Engineer: The target is adenylosuccinate synthase from Pseudomonas.

Target sequence: MTHAELCEVAKKWLVRPNSRRGHGCHVALSECRSGWCGEMPDAIGFRAAGQVTETVVVEVKVSRADFLADSKKAHRAEGAGMGVYRYFMCPEGLIQAYEVPARWGLLWVNARGRVKAVLGPVALSNNSGTFDALAVPWQHARNAERETWLLVRVMARINDPDKVKNSLNAAQREQARLVNICNAQAEEIRALEMQRSTPGFSDEIPKATPRQVPPKSM

Starting binder: GEEEVEEEVAEFAEDSVETLRIHLEYSGATEGEKELWRRAVRGQIENAADDAGVSRDLIRPFLEEVDA

Backbone model:
Amino acid sequence: MTHAELCEVAKKWLVRPNSRRGHGCHVALSECRSGWCGEMPDAIGFRAAGQVTETVVVEVKVSRADFLADSKKAHRAEGAGMGVYRYFMCPEGLIQAYEVPARWGLLWVNARGRVKAVLGPVALSNNSGTFDALAVPWQHARNAERETWLLVRVMARINDPDKVKNSLNAAQREQARLVNICNAQAEEIRALEMQRSTPGFSDEIPKATPRQVPPKSM
Amino acid sequence: GEEEVEEEVAEFAEDSVETLRIHLEYSGATEGEKELWRRAVRGQIENAADDAGVSRDLIRPFLEEVDA
């Protein structure tokens, strides 16, 4: 799997509940490297837990060389990075548990895109009732100012209400148009079926080229 | 069948014990934290058997490994 494919797997994993070996983040973001002010993690999730925002970072590794370079960064001073909880994600077997820095977790992704929690609090608990207490040893001091700055940048992208409204209206119009096409095609098919079933109907009458019925829209 | 369900529970229990062993060896946790992890993993194995309607005799060897 490519780096970009694993980043999408990480986004989906970040919102999984504890019962499915996830953190239950409310929001998950993935960044195609570059373009935004420096050190963006490959994926980050945010969970509003009472009065505290919990953040979960996933760093995707597709090669051992990339992992070894990044694990040197993981030895930097406490509070320099993002994420209360931090995981490496890699293809199954690429990184072993004993290679992972202290308090980092490990997620393996198989060829089907299924995530296995190898190391970390999600590996030890699938029960929300026990998760929080069990997870405390895994917490990092995080750079909350950088996390807030990231959220501001993301919100700035979507804080153009006219563009969002216009895109939604366009999607709604296209949905309605597709529904009308499907309904018209269904009626055409019914009419053709009625002609075929009419007694005495002659094959000598020219036939229109049949249309295929597209899948129904919502 | 019933045989496939028992195999699934045994595999889950075996995987859970191996996961615990890795954490006990490599995480650097305190003895209190390790005991908390043992209790959580024990409970998950017991719940998996109970939820599947499988006898606890099937999981007894795995529970002994958790306590070891």

Analyst: Every structure and binding outcome here comes from computation, not from experiment.

Engineer: If I introduce Q44S into the binder, does binding go down?

Analyst: Yes, it is predicted to drop, so the starting design remains our reference. Q44, on the binder's second helix, hydrogen bonds to target R21 and the L124 backbone while resting against S125 and N126. Serine bonds only to the target's N126 backbone, and is probably too short to span the old partners.

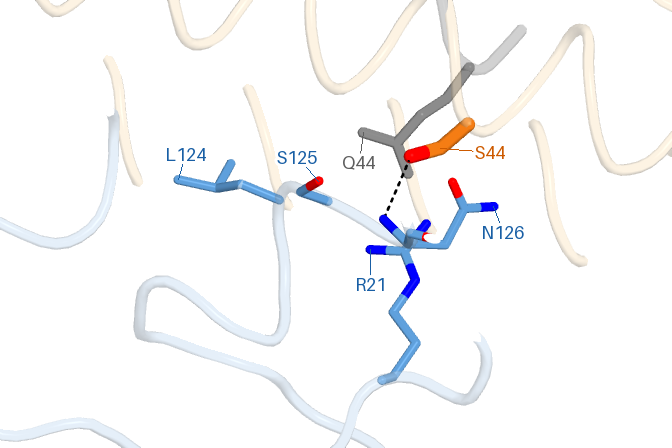
Q44S beside target R21, L124, S125 and N126, with the old side chain gray, the new one orange and target residues blue. In every panel, a dashed line is a polar contact in that particular model; some don't hold up in repeat predictions, and the text doesn't count them.

Engineer: Would you expect H23Y to bind less well than the reference?

Analyst: Yes, much weaker binding is expected. H23, on the first helix, nestles against target L119, L124 and W138 and hydrogen bonds to the G120 backbone. With tyrosine, the binder has no reliable placement, which suggests the larger ring does not fit.

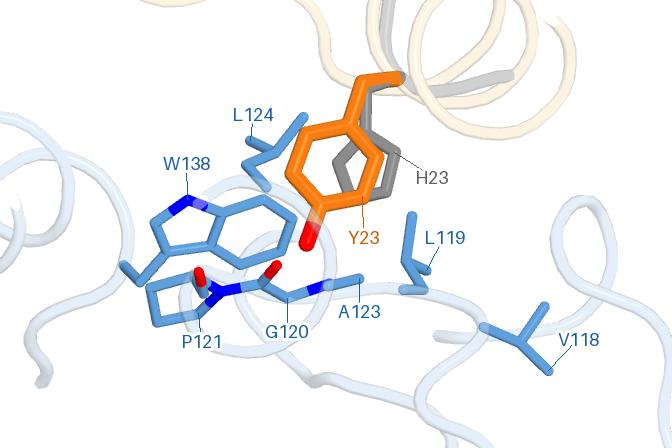
H23Y laid onto the reference's pose, near target L119, G120, L124 and W138.

Engineer: How should V66I rank against the reference?

Analyst: About level in predicted binding, and it is not kept. Neither side chain at this third-helix position makes lasting contact with the target.

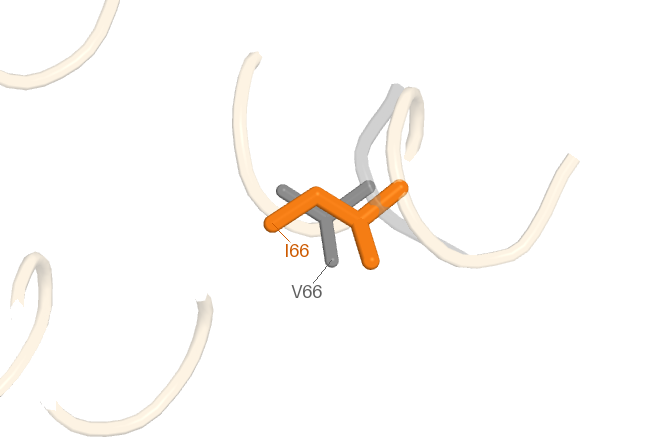
V66I, with no target residue near enough to be drawn.

Engineer: If I introduce L20W, does binding go down?

Analyst: Yes, predicted binding falls. L20, on the first helix, only grazes target L124, and tryptophan finds no steady partner. The contacts do not really explain the loss.

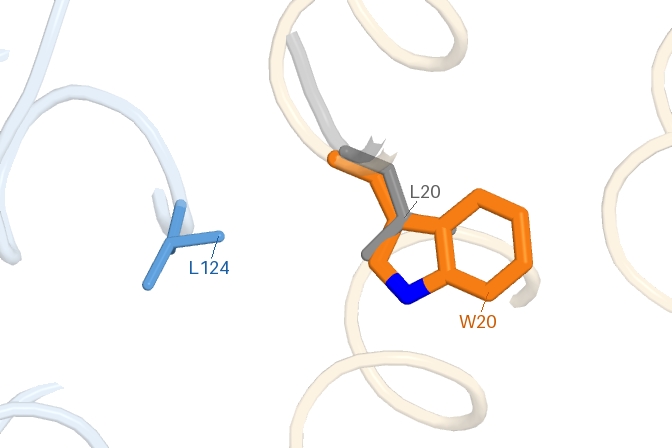
L20W beside target L124.

Engineer: Would you anticipate weaker binding from Q44F?

Analyst: Yes, far weaker binding is predicted, and the candidate cannot be placed with confidence. Phenylalanine's ring cannot make glutamine's hydrogen bonds to target R21 and L124, and its bulk may also crowd that spot.

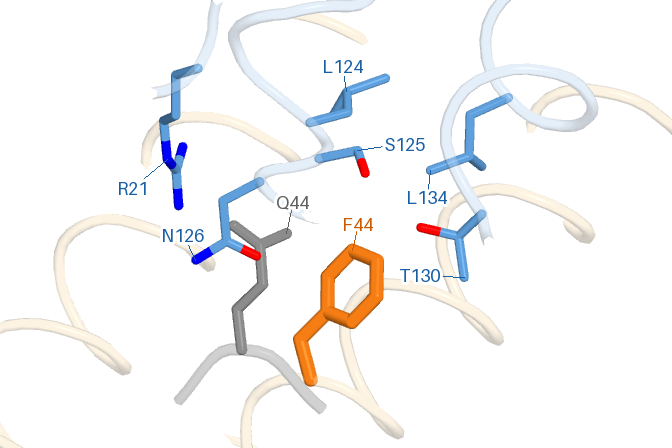
Q44F near target R21, L124, S125 and N126.

Engineer: Where does T19W rank?

Analyst: Far below the reference in modelled binding. T19, on the first helix, lies against target A123, whereas tryptophan leaves the binding arrangement uncertain. There is plausibly too little room for its double ring.

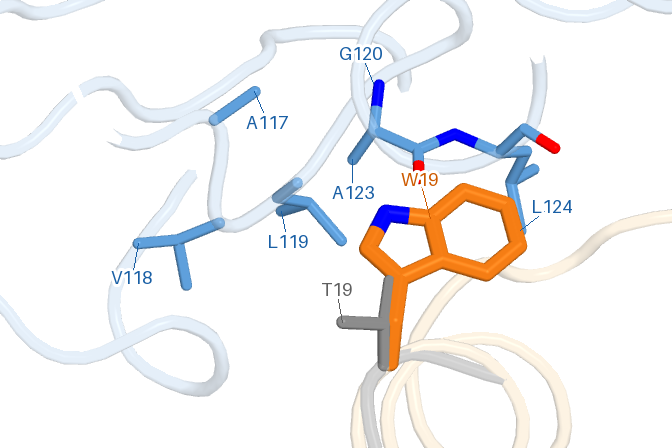
T19W laid onto the reference's pose, near target V118, G120 and A123.

Engineer: Does binding go down with L36S?

Analyst: No, it is predicted to hold steady, and the reference stays. L36, on the second helix, just brushes target A133. Serine gives that up, while binder Y26 gains contact with target A102. The leucine seems to contribute little.

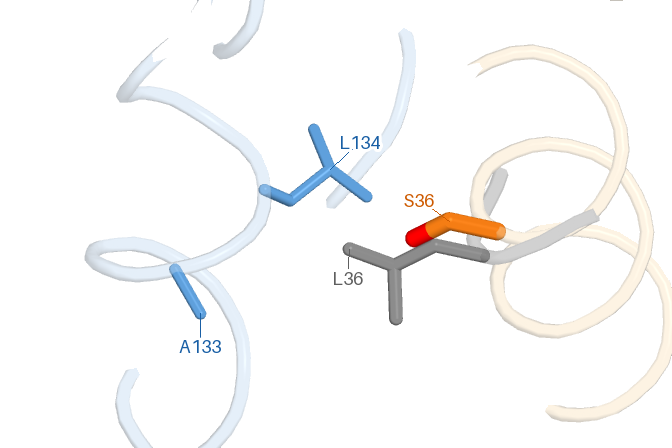
L36S beside target A133 and L134.

Engineer: Would you expect W37L to bind less well?

Analyst: Yes, much weaker binding is expected. W37, on the second helix, covers a hydrophobic patch made of target L124, L134, P137 and W138. The leucine candidate has no dependable pose. Leucine is hydrophobic too, but probably lacks the breadth to cover that surface.

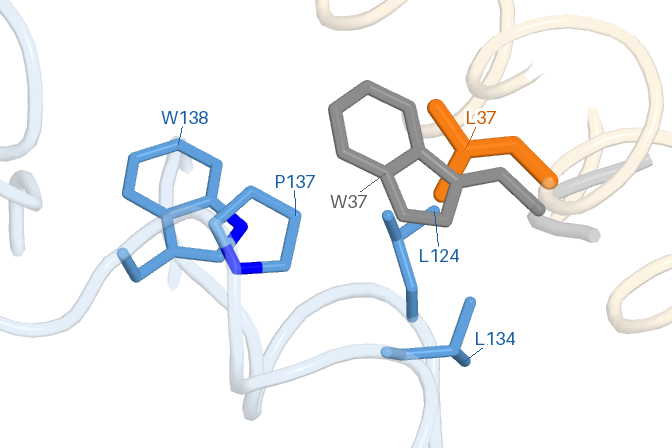
W37L among target L124, L134, P137 and W138.

Engineer: How should H23L be ranked?

Analyst: Far below the reference in predicted binding, with no trustworthy placement. Leucine might suit the hydrophobic surroundings of target L119, L124 and W138, but it cannot replace histidine's hydrogen bond to the G120 backbone. That suggests polarity matters here as well as size.

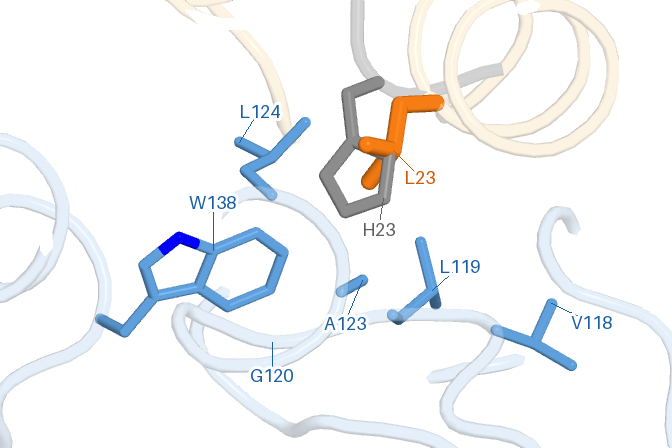
H23L near target L119, G120, L124 and W138.

Engineer: If I introduce A40S, does binding go down?

Analyst: No, predicted binding goes up, and this candidate becomes the reference. A40, on the second helix, only skims target L124 and L134. Serine adds a hydroxyl that hydrogen bonds to the L124 backbone. The gain likely comes from making that bond with very little added bulk.

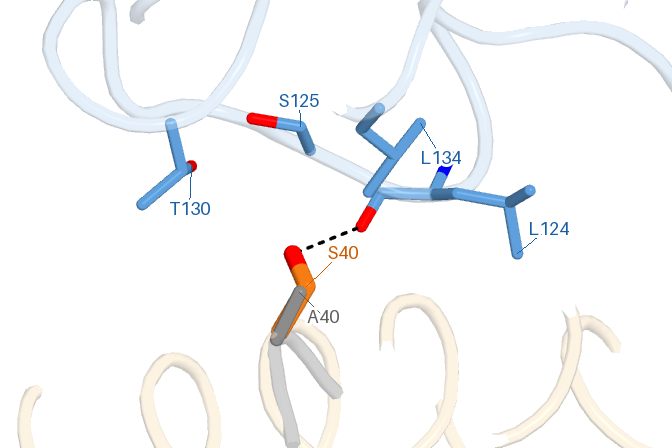
A40S near target L124, S125, T130 and L134.

Engineer: With A40S carried forward, would you anticipate weaker binding from Q44Y?

Analyst: Yes, far weaker binding is predicted. Tyrosine lies against target L124, S125 and N126 and hydrogen bonds to their backbones, but the bond to target R21 is gone. These contacts alone do not explain so large a fall, though accommodating the ring may be costly.

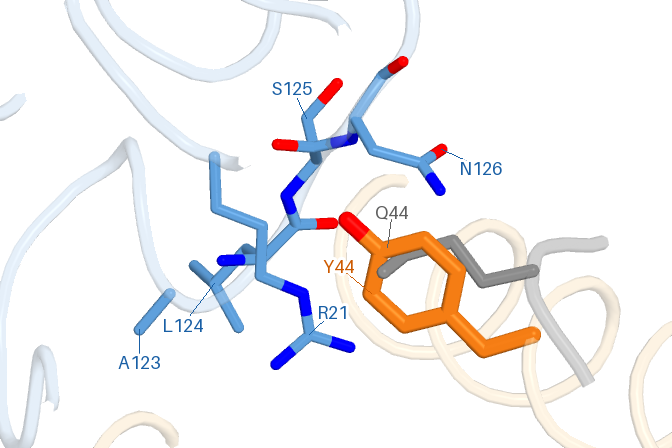
Q44Y near target R21, L124, S125 and N126.

Engineer: Where does Q44H rank?

Analyst: Below the reference in modelled binding. Histidine keeps contact with target S125 and N126 and bonds to the N126 backbone, and binder L36 settles against target A133. However, the bonds to target R21 and L124 disappear. No replacement at 44 shows the R21 bond, which may be why glutamine is preferred.

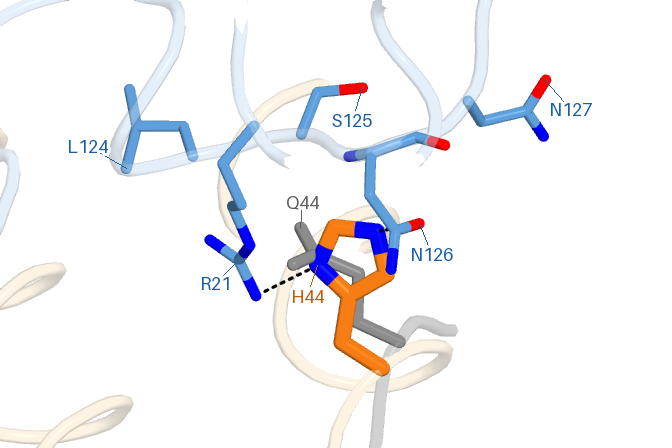
Q44H near target R21, L124, S125 and N126.

Engineer: Does binding go down with H23N?

Analyst: No, it is predicted to rise, making H23N+A40S the reference. Asparagine keeps the contacts with target L119, L124 and W138 and the bond to the G120 backbone, and adds one to the V118 backbone. Its compact amide can both donate and accept hydrogen bonds, which seems to suit this stretch of target backbone. The gain comes even though binder Y26 loses contact with target Y98.

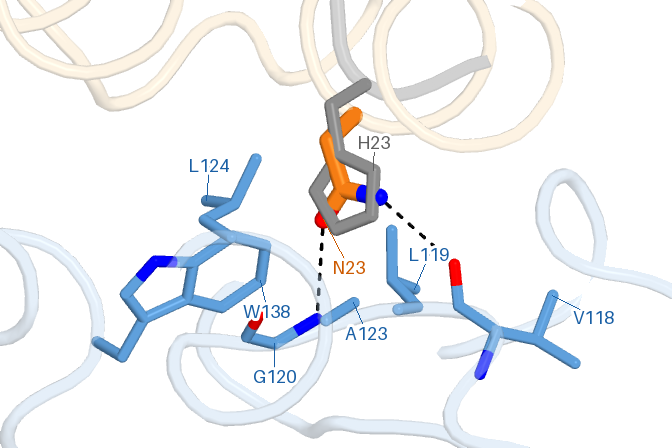
H23N near target V118, L119, G120, L124 and W138.

Engineer: Would you expect N23M to bind less well than that reference?

Analyst: Yes, much weaker binding is expected. Methionine still touches target L119, L124 and W138, but loses the backbone bonds to V118 and G120. Binder T19, L20 and V41 gain contact with target L124, while binder A29 leaves target P137. As with leucine at 23, hydrophobic character apparently cannot substitute for the hydrogen bonding.

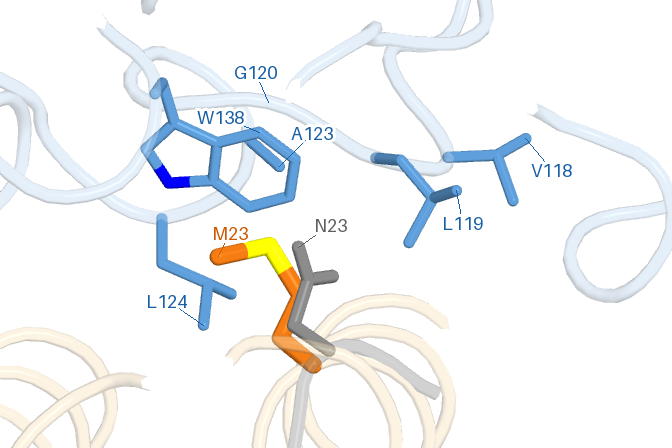
N23M near target V118, L119, G120, L124 and W138.

Engineer: How should F12Q rank?

Analyst: Below the reference in predicted binding. F12, on the first helix, lightly touches target R21, and glutamine holds no steady contact. Binder Y26 gains contact with target A97 and Y98, and binder S27 with target W138, so the contacts leave the drop largely unexplained. An aromatic ring near arginine may offer some attraction.

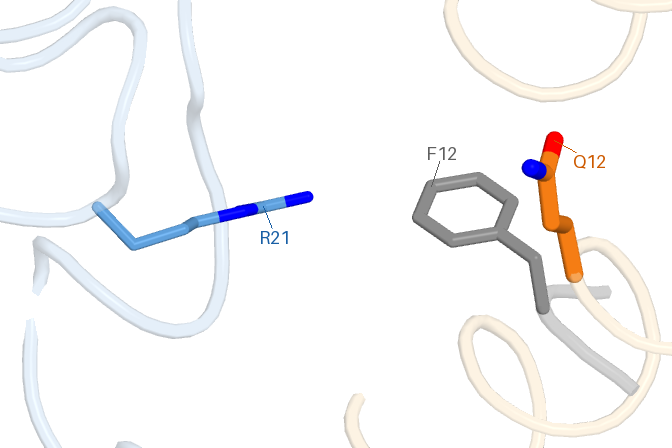
F12Q beside target R21.

Engineer: If I introduce A29I, does binding go down?

Analyst: No, predicted binding stays about the same, and alanine is retained. In the binder's loop, A29 touches target P137, and isoleucine also reaches R103 and W138. Binder Y26 picks up target A97 and Y98, and binder S27 forms a backbone-to-backbone bond with target R103. But binder W37 loses its bond to the target's L134 backbone and its contact with P137, and binder S40 parts from L134. The gains and losses seem to cancel.

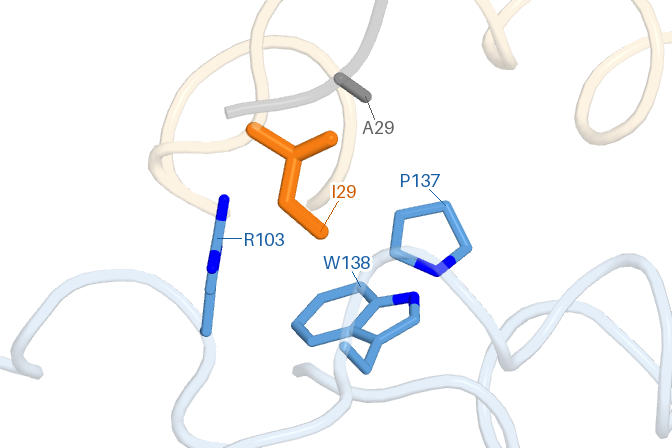
A29I near target R103, P137 and W138.

Engineer: Would you anticipate weaker binding from T19E?

Analyst: Yes, weaker binding is predicted. Glutamate trades threonine's contact with target A123 for a salt bridge to target R21. Binder F12 and S16 also engage that arginine, and binder V41 meets target L124. Taken with T19W, this suggests a small side chain against A123 is worth more than a longer one, even one that pairs charges.

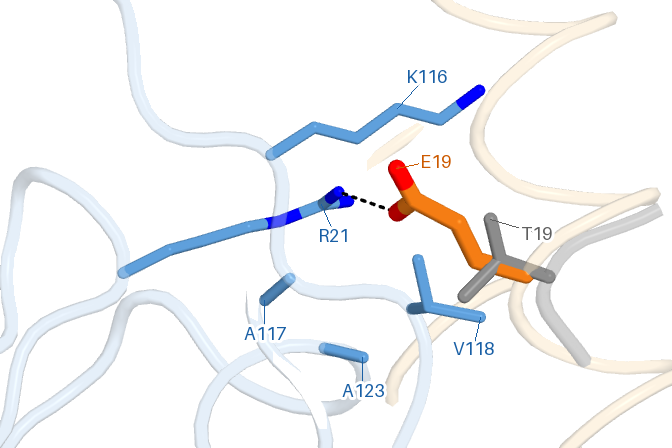
T19E near target R21, V118 and A123.

Engineer: Which candidate ranks highest overall?

Analyst: H23N+A40S, which has a confidently modelled interface and is predicted to bind far better than the start.

Its sequence: GEEEVEEEVAEFAEDSVETLRINLEYSGATEGEKELWRRSVRGQIENAADDAGVSRDLIRPFLEEVDA

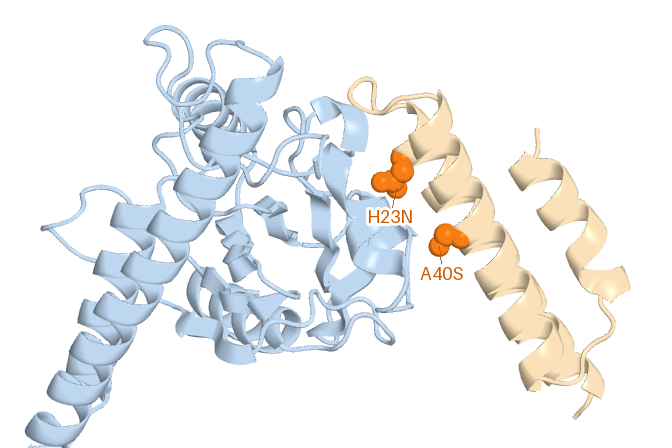
The whole complex, with the target pale blue, the binder pale orange and the H23N+A40S side chains as orange spheres.

Engineer: What does this target want from a binder?

Analyst: The predictions favor a broad aromatic side chain on the target's hydrophobic patch, with well-fitted polar groups reaching the backbone nearby. Binder W37 covers target L124, L134, P137 and W138, supported by binder Y26, A29 and E33 around P137. Position 23 does best with asparagine bonding to the target's V118 and G120 backbone, position 40 with serine bonding to its L124 backbone, and position 44 with glutamine linking that backbone to target R21. At 19, a small threonine against target A123 is favored, and F12 and L20 are worth keeping despite their light contacts.

The predictions disfavor bulky rings at binder positions 19, 20, 23 and 44, nonpolar replacements at 23, serine or histidine at 44, glutamate at 19, and shrinking W37 to leucine. The mutations at 29, 36 and 66 make little difference. Extra contacts do not reliably improve predicted binding when they come at the cost of existing ones.